Recognition of the scorpion toxin Css4 by a minibinder

A phenylalanine sits on a loop of beta-mammal toxin Css4, close in sequence to a glutamate and a lysine. With a second phenylalanine from another loop, it forms the part-aromatic, part-charged site that a 65-residue helical minibinder is modelled to cover. All structures and outcomes here are computed predictions about that interface, not measurements.

Target sequence: MNSLLMITACLALVGTVWAKEGYLVNSYTGCKFECFKLGDNDYCLRECRQQYGKGSGGYCYAFGCWCTHLYEQAVVWPLPNKTCNGK

Starting binder: GKTLADVQKEASEKFGDGEEDPAEVARYLAEKAKNDPEFREDLEELIESVDPEFAKKLKEALAAN

The toxin's two rings are F36 and F63. At the start, binder residues E20, P22, V25 and F54 surround the former, while L4, L29 and L46 meet the latter. Binder Q8 hydrogen-bonds to the backbone of both loops. Each candidate changes only the binder and is compared with the best design so far, from which it is made.

The first candidate, Q8K with V25F, ranks far lower than the start. No reliable binding pose emerges. Lysine cannot both donate and accept hydrogen bonds as glutamine does, and phenylalanine may crowd toxin F36, but either change could be responsible.

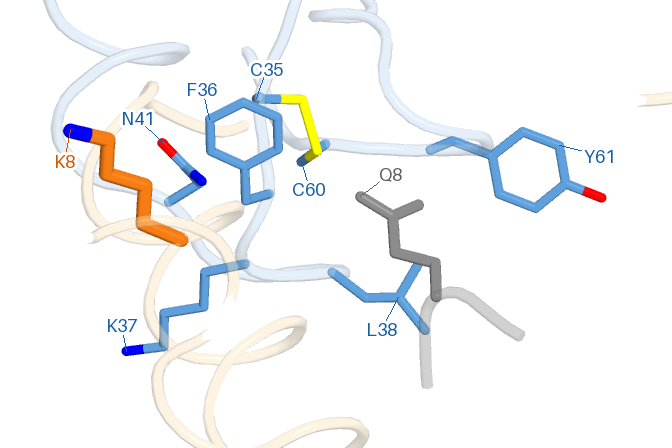
Q8K laid onto the earlier pose, with the old side chain gray, the new one orange, and toxin residues including F36, L38 and Y61 blue. Dashes in these pictures mark polar contacts in a single prediction; some don't hold up in repeat predictions, and the text doesn't count them.

P22K with L46F is predicted to strengthen binding, and both changes are kept. In the second helix, K22 retains proline's contact with toxin F36 and adds a salt bridge to toxin E34. In the third, F46 replaces leucine against toxin F63. Charge pairing or aromatic packing could explain the gain. Binder D17 also trades its salt bridge with toxin K37 for hydrogen bonds to that loop's backbone.

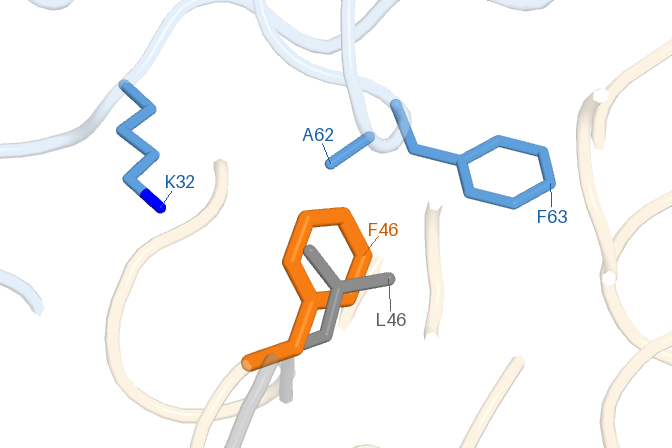
L46F beside toxin K32, A62 and F63.

Combining D17N and F54Y gives a much poorer predicted binder. The loop residue D17 bonds to toxin N41 and the backbone of toxin F36 and K37, whereas asparagine only grazes the site. Y54, in the fourth helix, still lies against toxin E34 and F36. This points toward the lost carboxylate, a strong hydrogen-bond acceptor, without clearing the tyrosine.

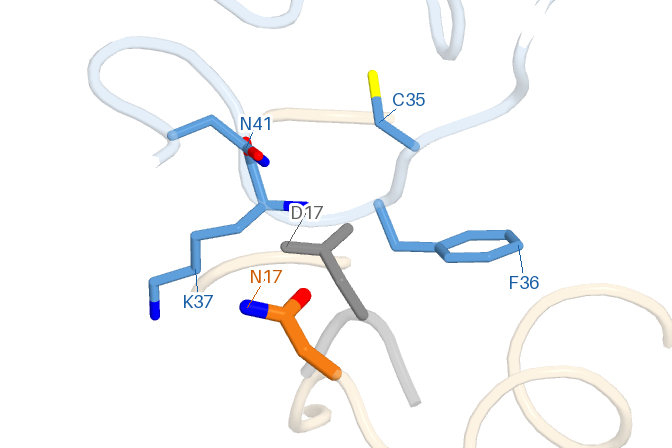
D17N near toxin F36, K37 and N41.

L29W alone ranks far lower. Leucine in the second helix rests against toxin F63, and with tryptophan the binder cannot be placed with confidence. The space probably does not accommodate so large a ring system.

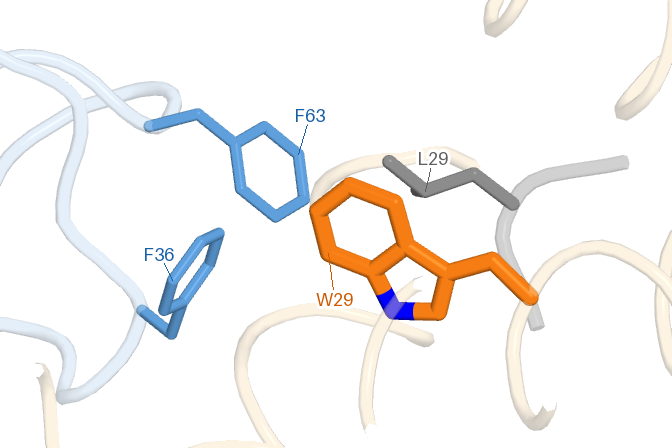
L29W with toxin F36 and F63.

L4W with G16Y is predicted to be very harmful. L4 in the first helix covers toxin A62 and F63, while the loop residue G16 hardly reaches the target. The new pose is uncertain, so crowding at position 4 and lost flexibility at 16 remain conjectures.

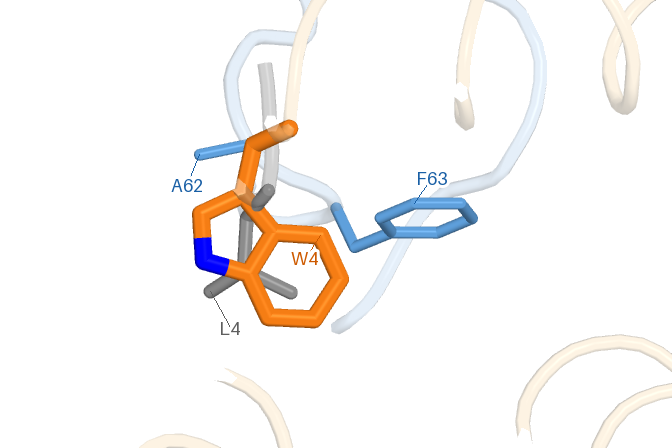
L4W next to toxin A62 and F63.

On its own, D17L is predicted to weaken binding sharply. Leucine's side chain cannot make aspartate's hydrogen bonds to toxin F36, K37 and N41, and no dependable complex results. This isolated change suggests that the polar group matters here.

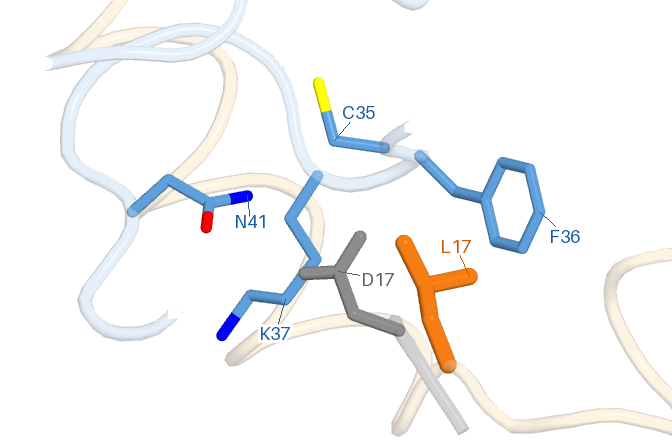
D17L laid onto the earlier pose, near toxin F36, K37 and N41.

Q8H with P52A ranks higher and becomes the best design so far. Histidine preserves glutamine's bonds to the backbone of toxin F36, A62 and F63 and adds packing against F36, as suits a flat, polar ring. In the fourth helix, A52 makes a backbone hydrogen bond to toxin N85, which loses its bond to binder I47. Removing proline frees a backbone NH, which may permit this. Either change, or both, could supply the gain.

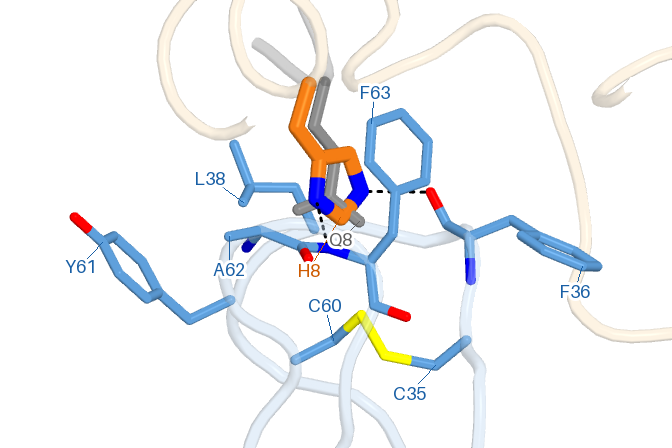
Q8H among toxin F36, L38, A62 and F63.

D17L paired with F54A is a poorer predicted binder. The aspartate's hydrogen bonds disappear, and alanine at 54 reaches toxin E34 but no longer F36. The contacts do not explain why this setback is milder than that of D17L alone on the previous design.

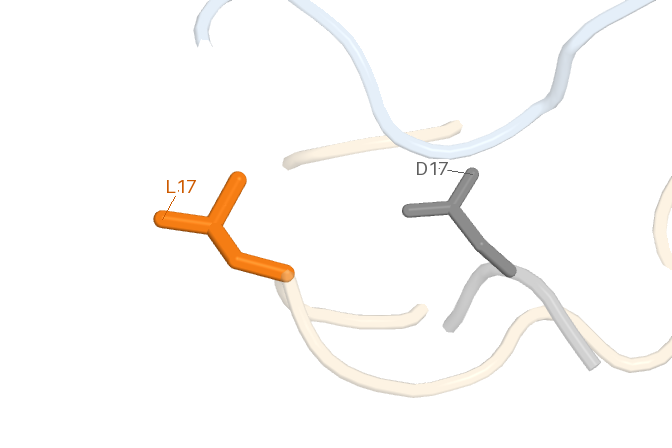
D17L, with the old binder laid onto the new pose.

K9L is predicted to be harmless, but brings no clear gain and is not kept. Both side chains lean from the first helix onto toxin L38, suggesting that lysine's charge contributes little there.

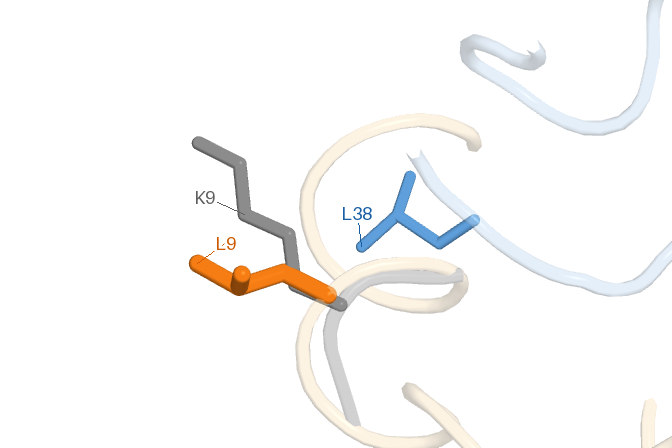
K9L beside toxin L38.

With F46N and E48Y, the design ranks far lower. Asparagine gives up the ring's contact with toxin F63 and bonds to toxin K32, while position 48 stays at the fringe. The binder shifts, bringing its I47 and F54 against toxin F63, and its D17 loses its bonds to the toxin backbone. Loss of hydrophobic cover at 46 seems the likelier cause.

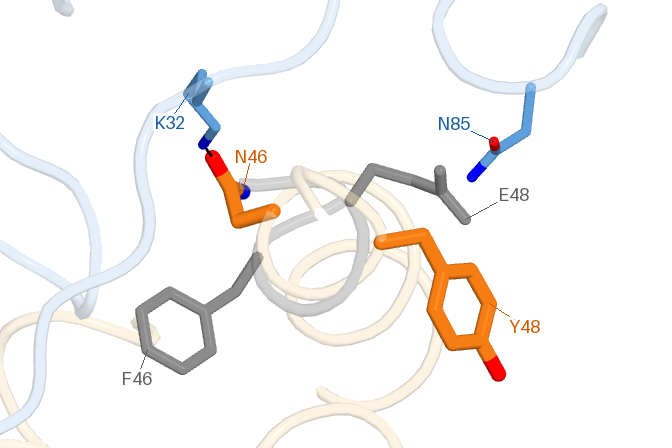
E48Y and F46N near toxin K32 and N85, with the old binder laid onto the new pose.

D17P with V25L is predicted to weaken binding greatly. Proline merely brushes toxin K37 and supplies none of aspartate's hydrogen bonds. In the second helix, leucine touches toxin F36 and F63 just as valine does, so suspicion falls mainly on position 17.

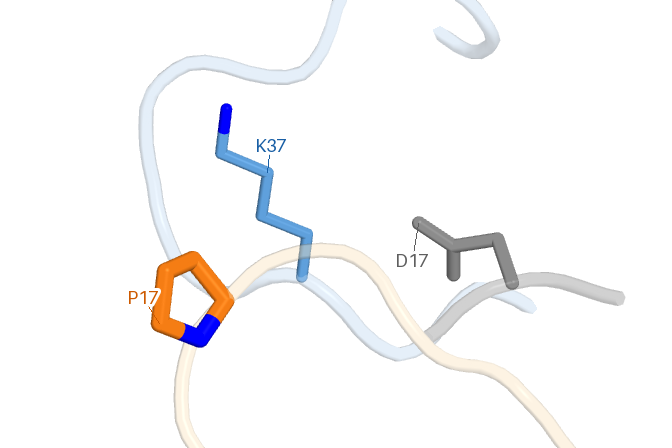
D17P near toxin K37, with the old binder laid onto the new pose.

F15M with D51E leaves the ranking about level, and neither loop change is retained. D51 lies near the like charge of toxin E34, whereas the longer glutamate bonds to toxin N26 and T29. Methionine loses the faint target contact of F15, and binder D17 releases the toxin backbone. Gains and losses may cancel.

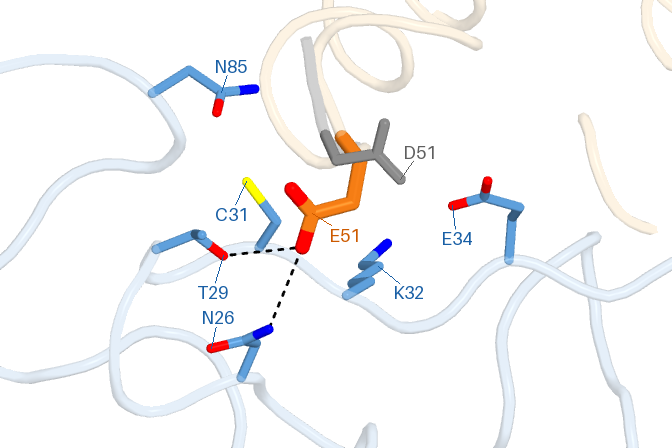
D51E with toxin N26, T29, C31 and E34.

V25I with A52P is predicted to be harmful. Isoleucine still meets both toxin phenylalanines, but restoring proline removes the backbone bond to toxin N85, and binder D17 loses its hydrogen bonds as well. The proline, the added bulk at 25, or both may be at fault.

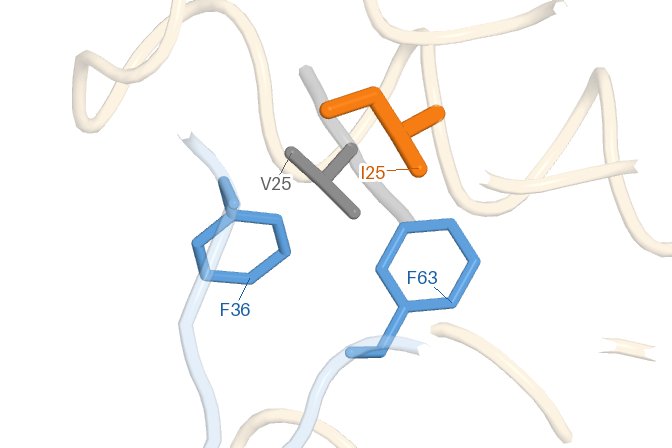
V25I against toxin F36 and F63.

S12G yields a better predicted binder and is carried forward. Serine in this loop rests against toxin L38, while glycine forms a backbone-to-backbone hydrogen bond with it. Nearby, binder E13 and F15 settle against toxin K37 and F36, respectively. Removing the side chain plausibly lets the loop fit more closely.

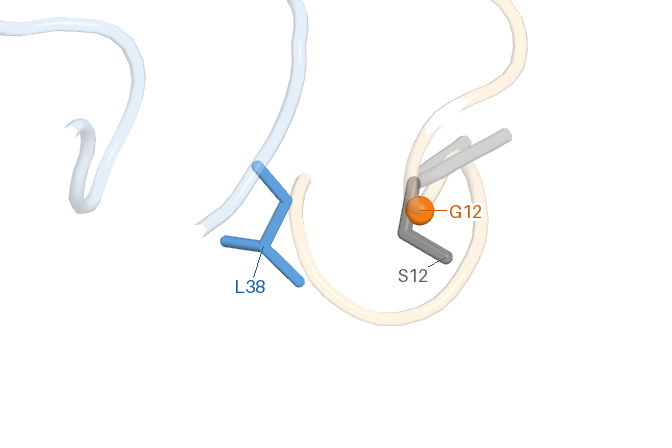
S12G beside toxin L38.

K22M with V50A ranks far lower. Methionine keeps the contact with toxin F36 but cannot pair with the charge of toxin E34. In the loop after the third helix, alanine loses the backbone bond that V50 now makes to toxin N85. The salt bridge may well matter, although this pair does not isolate it.

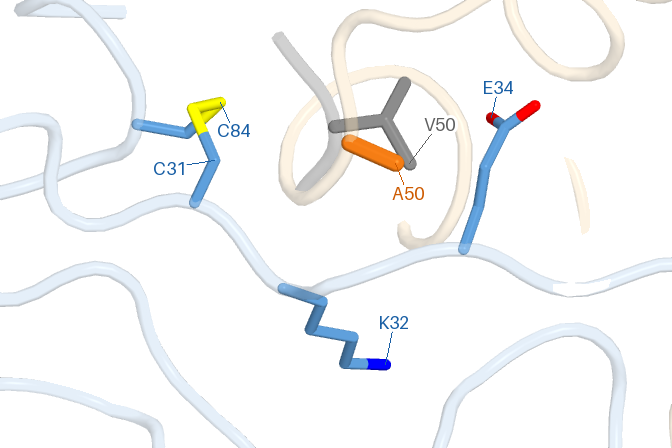
V50A near toxin K32, E34 and C84.

L4R together with D17P is predicted to be severely harmful. One change puts a charge where leucine meets the nonpolar toxin A62 and F63, and the other removes aspartate's hydrogen bonds. Both are plausible liabilities, but there is no trustworthy pose in which to examine them.

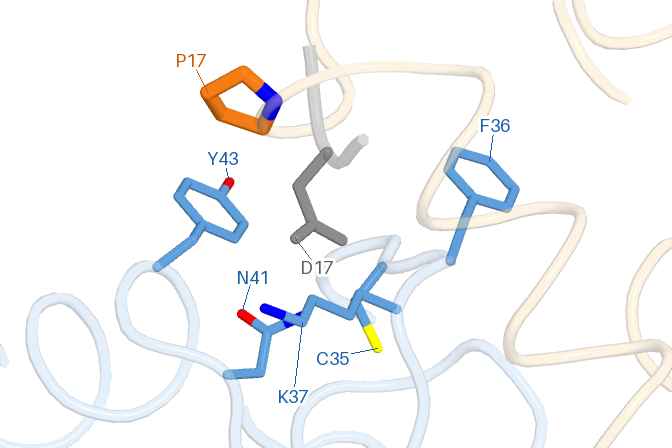
D17P with toxin F36, K37, N41 and Y43.

K9E with G16P ranks lower. Neither position makes much target contact before or after. Binder D17, however, loses its bond to the backbone of toxin K37 and its contact with toxin Y43, so the neighbouring proline may distort the loop. An effect of the charge reversal cannot be excluded.

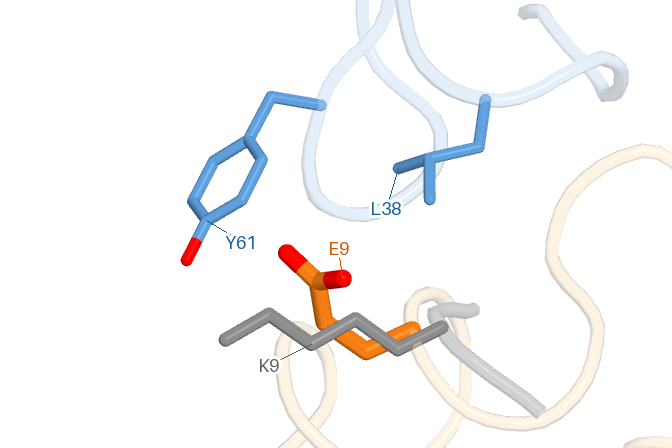
K9E near toxin L38 and Y61.

The best design overall is the S12G candidate, which also carries Q8H, P22K, L46F and P52A. It ranks far higher than the start, and its interface is predicted with confidence.

Final binder: GKTLADVHKEAGEKFGDGEEDKAEVARYLAEKAKNDPEFREDLEEFIESVDAEFAKKLKEALAAN

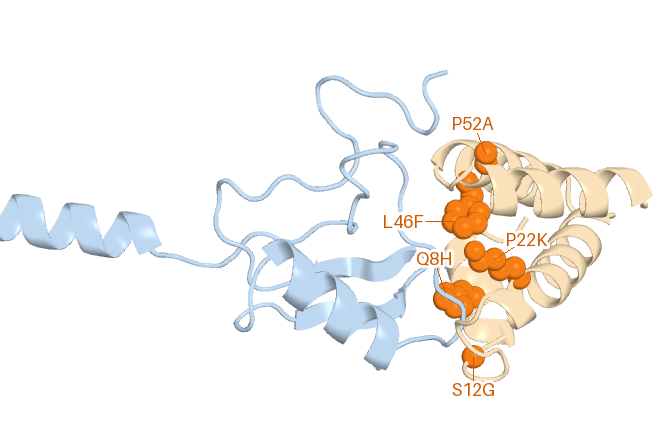
The final complex, with the toxin pale blue, the binder pale orange, and side chains that differ from the start as orange spheres.

Against this toxin, the predictions favor a fitted hydrophobic surface around its two phenylalanines. Binder L4, L29 and F46 cover toxin F63, binder F15 and F54 meet toxin F36, and binder V25 touches both. Around that surface they favor specific polar partners on the binder: histidine at 8 to bond with the backbone of both loops, aspartate at 17 for toxin N41 and the nearby backbone, and lysine at 22 opposite toxin E34. Glycine at 12 and alanine at 52 accompany backbone bonds to toxin L38 and N85. Of the retained changes, only the glycine's benefit is shown in isolation.

The predictions tolerate leucine at binder position 9 but disfavor tryptophan at 29 and leucine at 17, and every other candidate that replaces D17 also ranks lower. With less certainty, because the changes come in pairs, they argue against bulk or charge at 4, lysine at 8, larger side chains at 25, loss of the charge at 22, a small polar residue at 46, and proline at 16 or 52.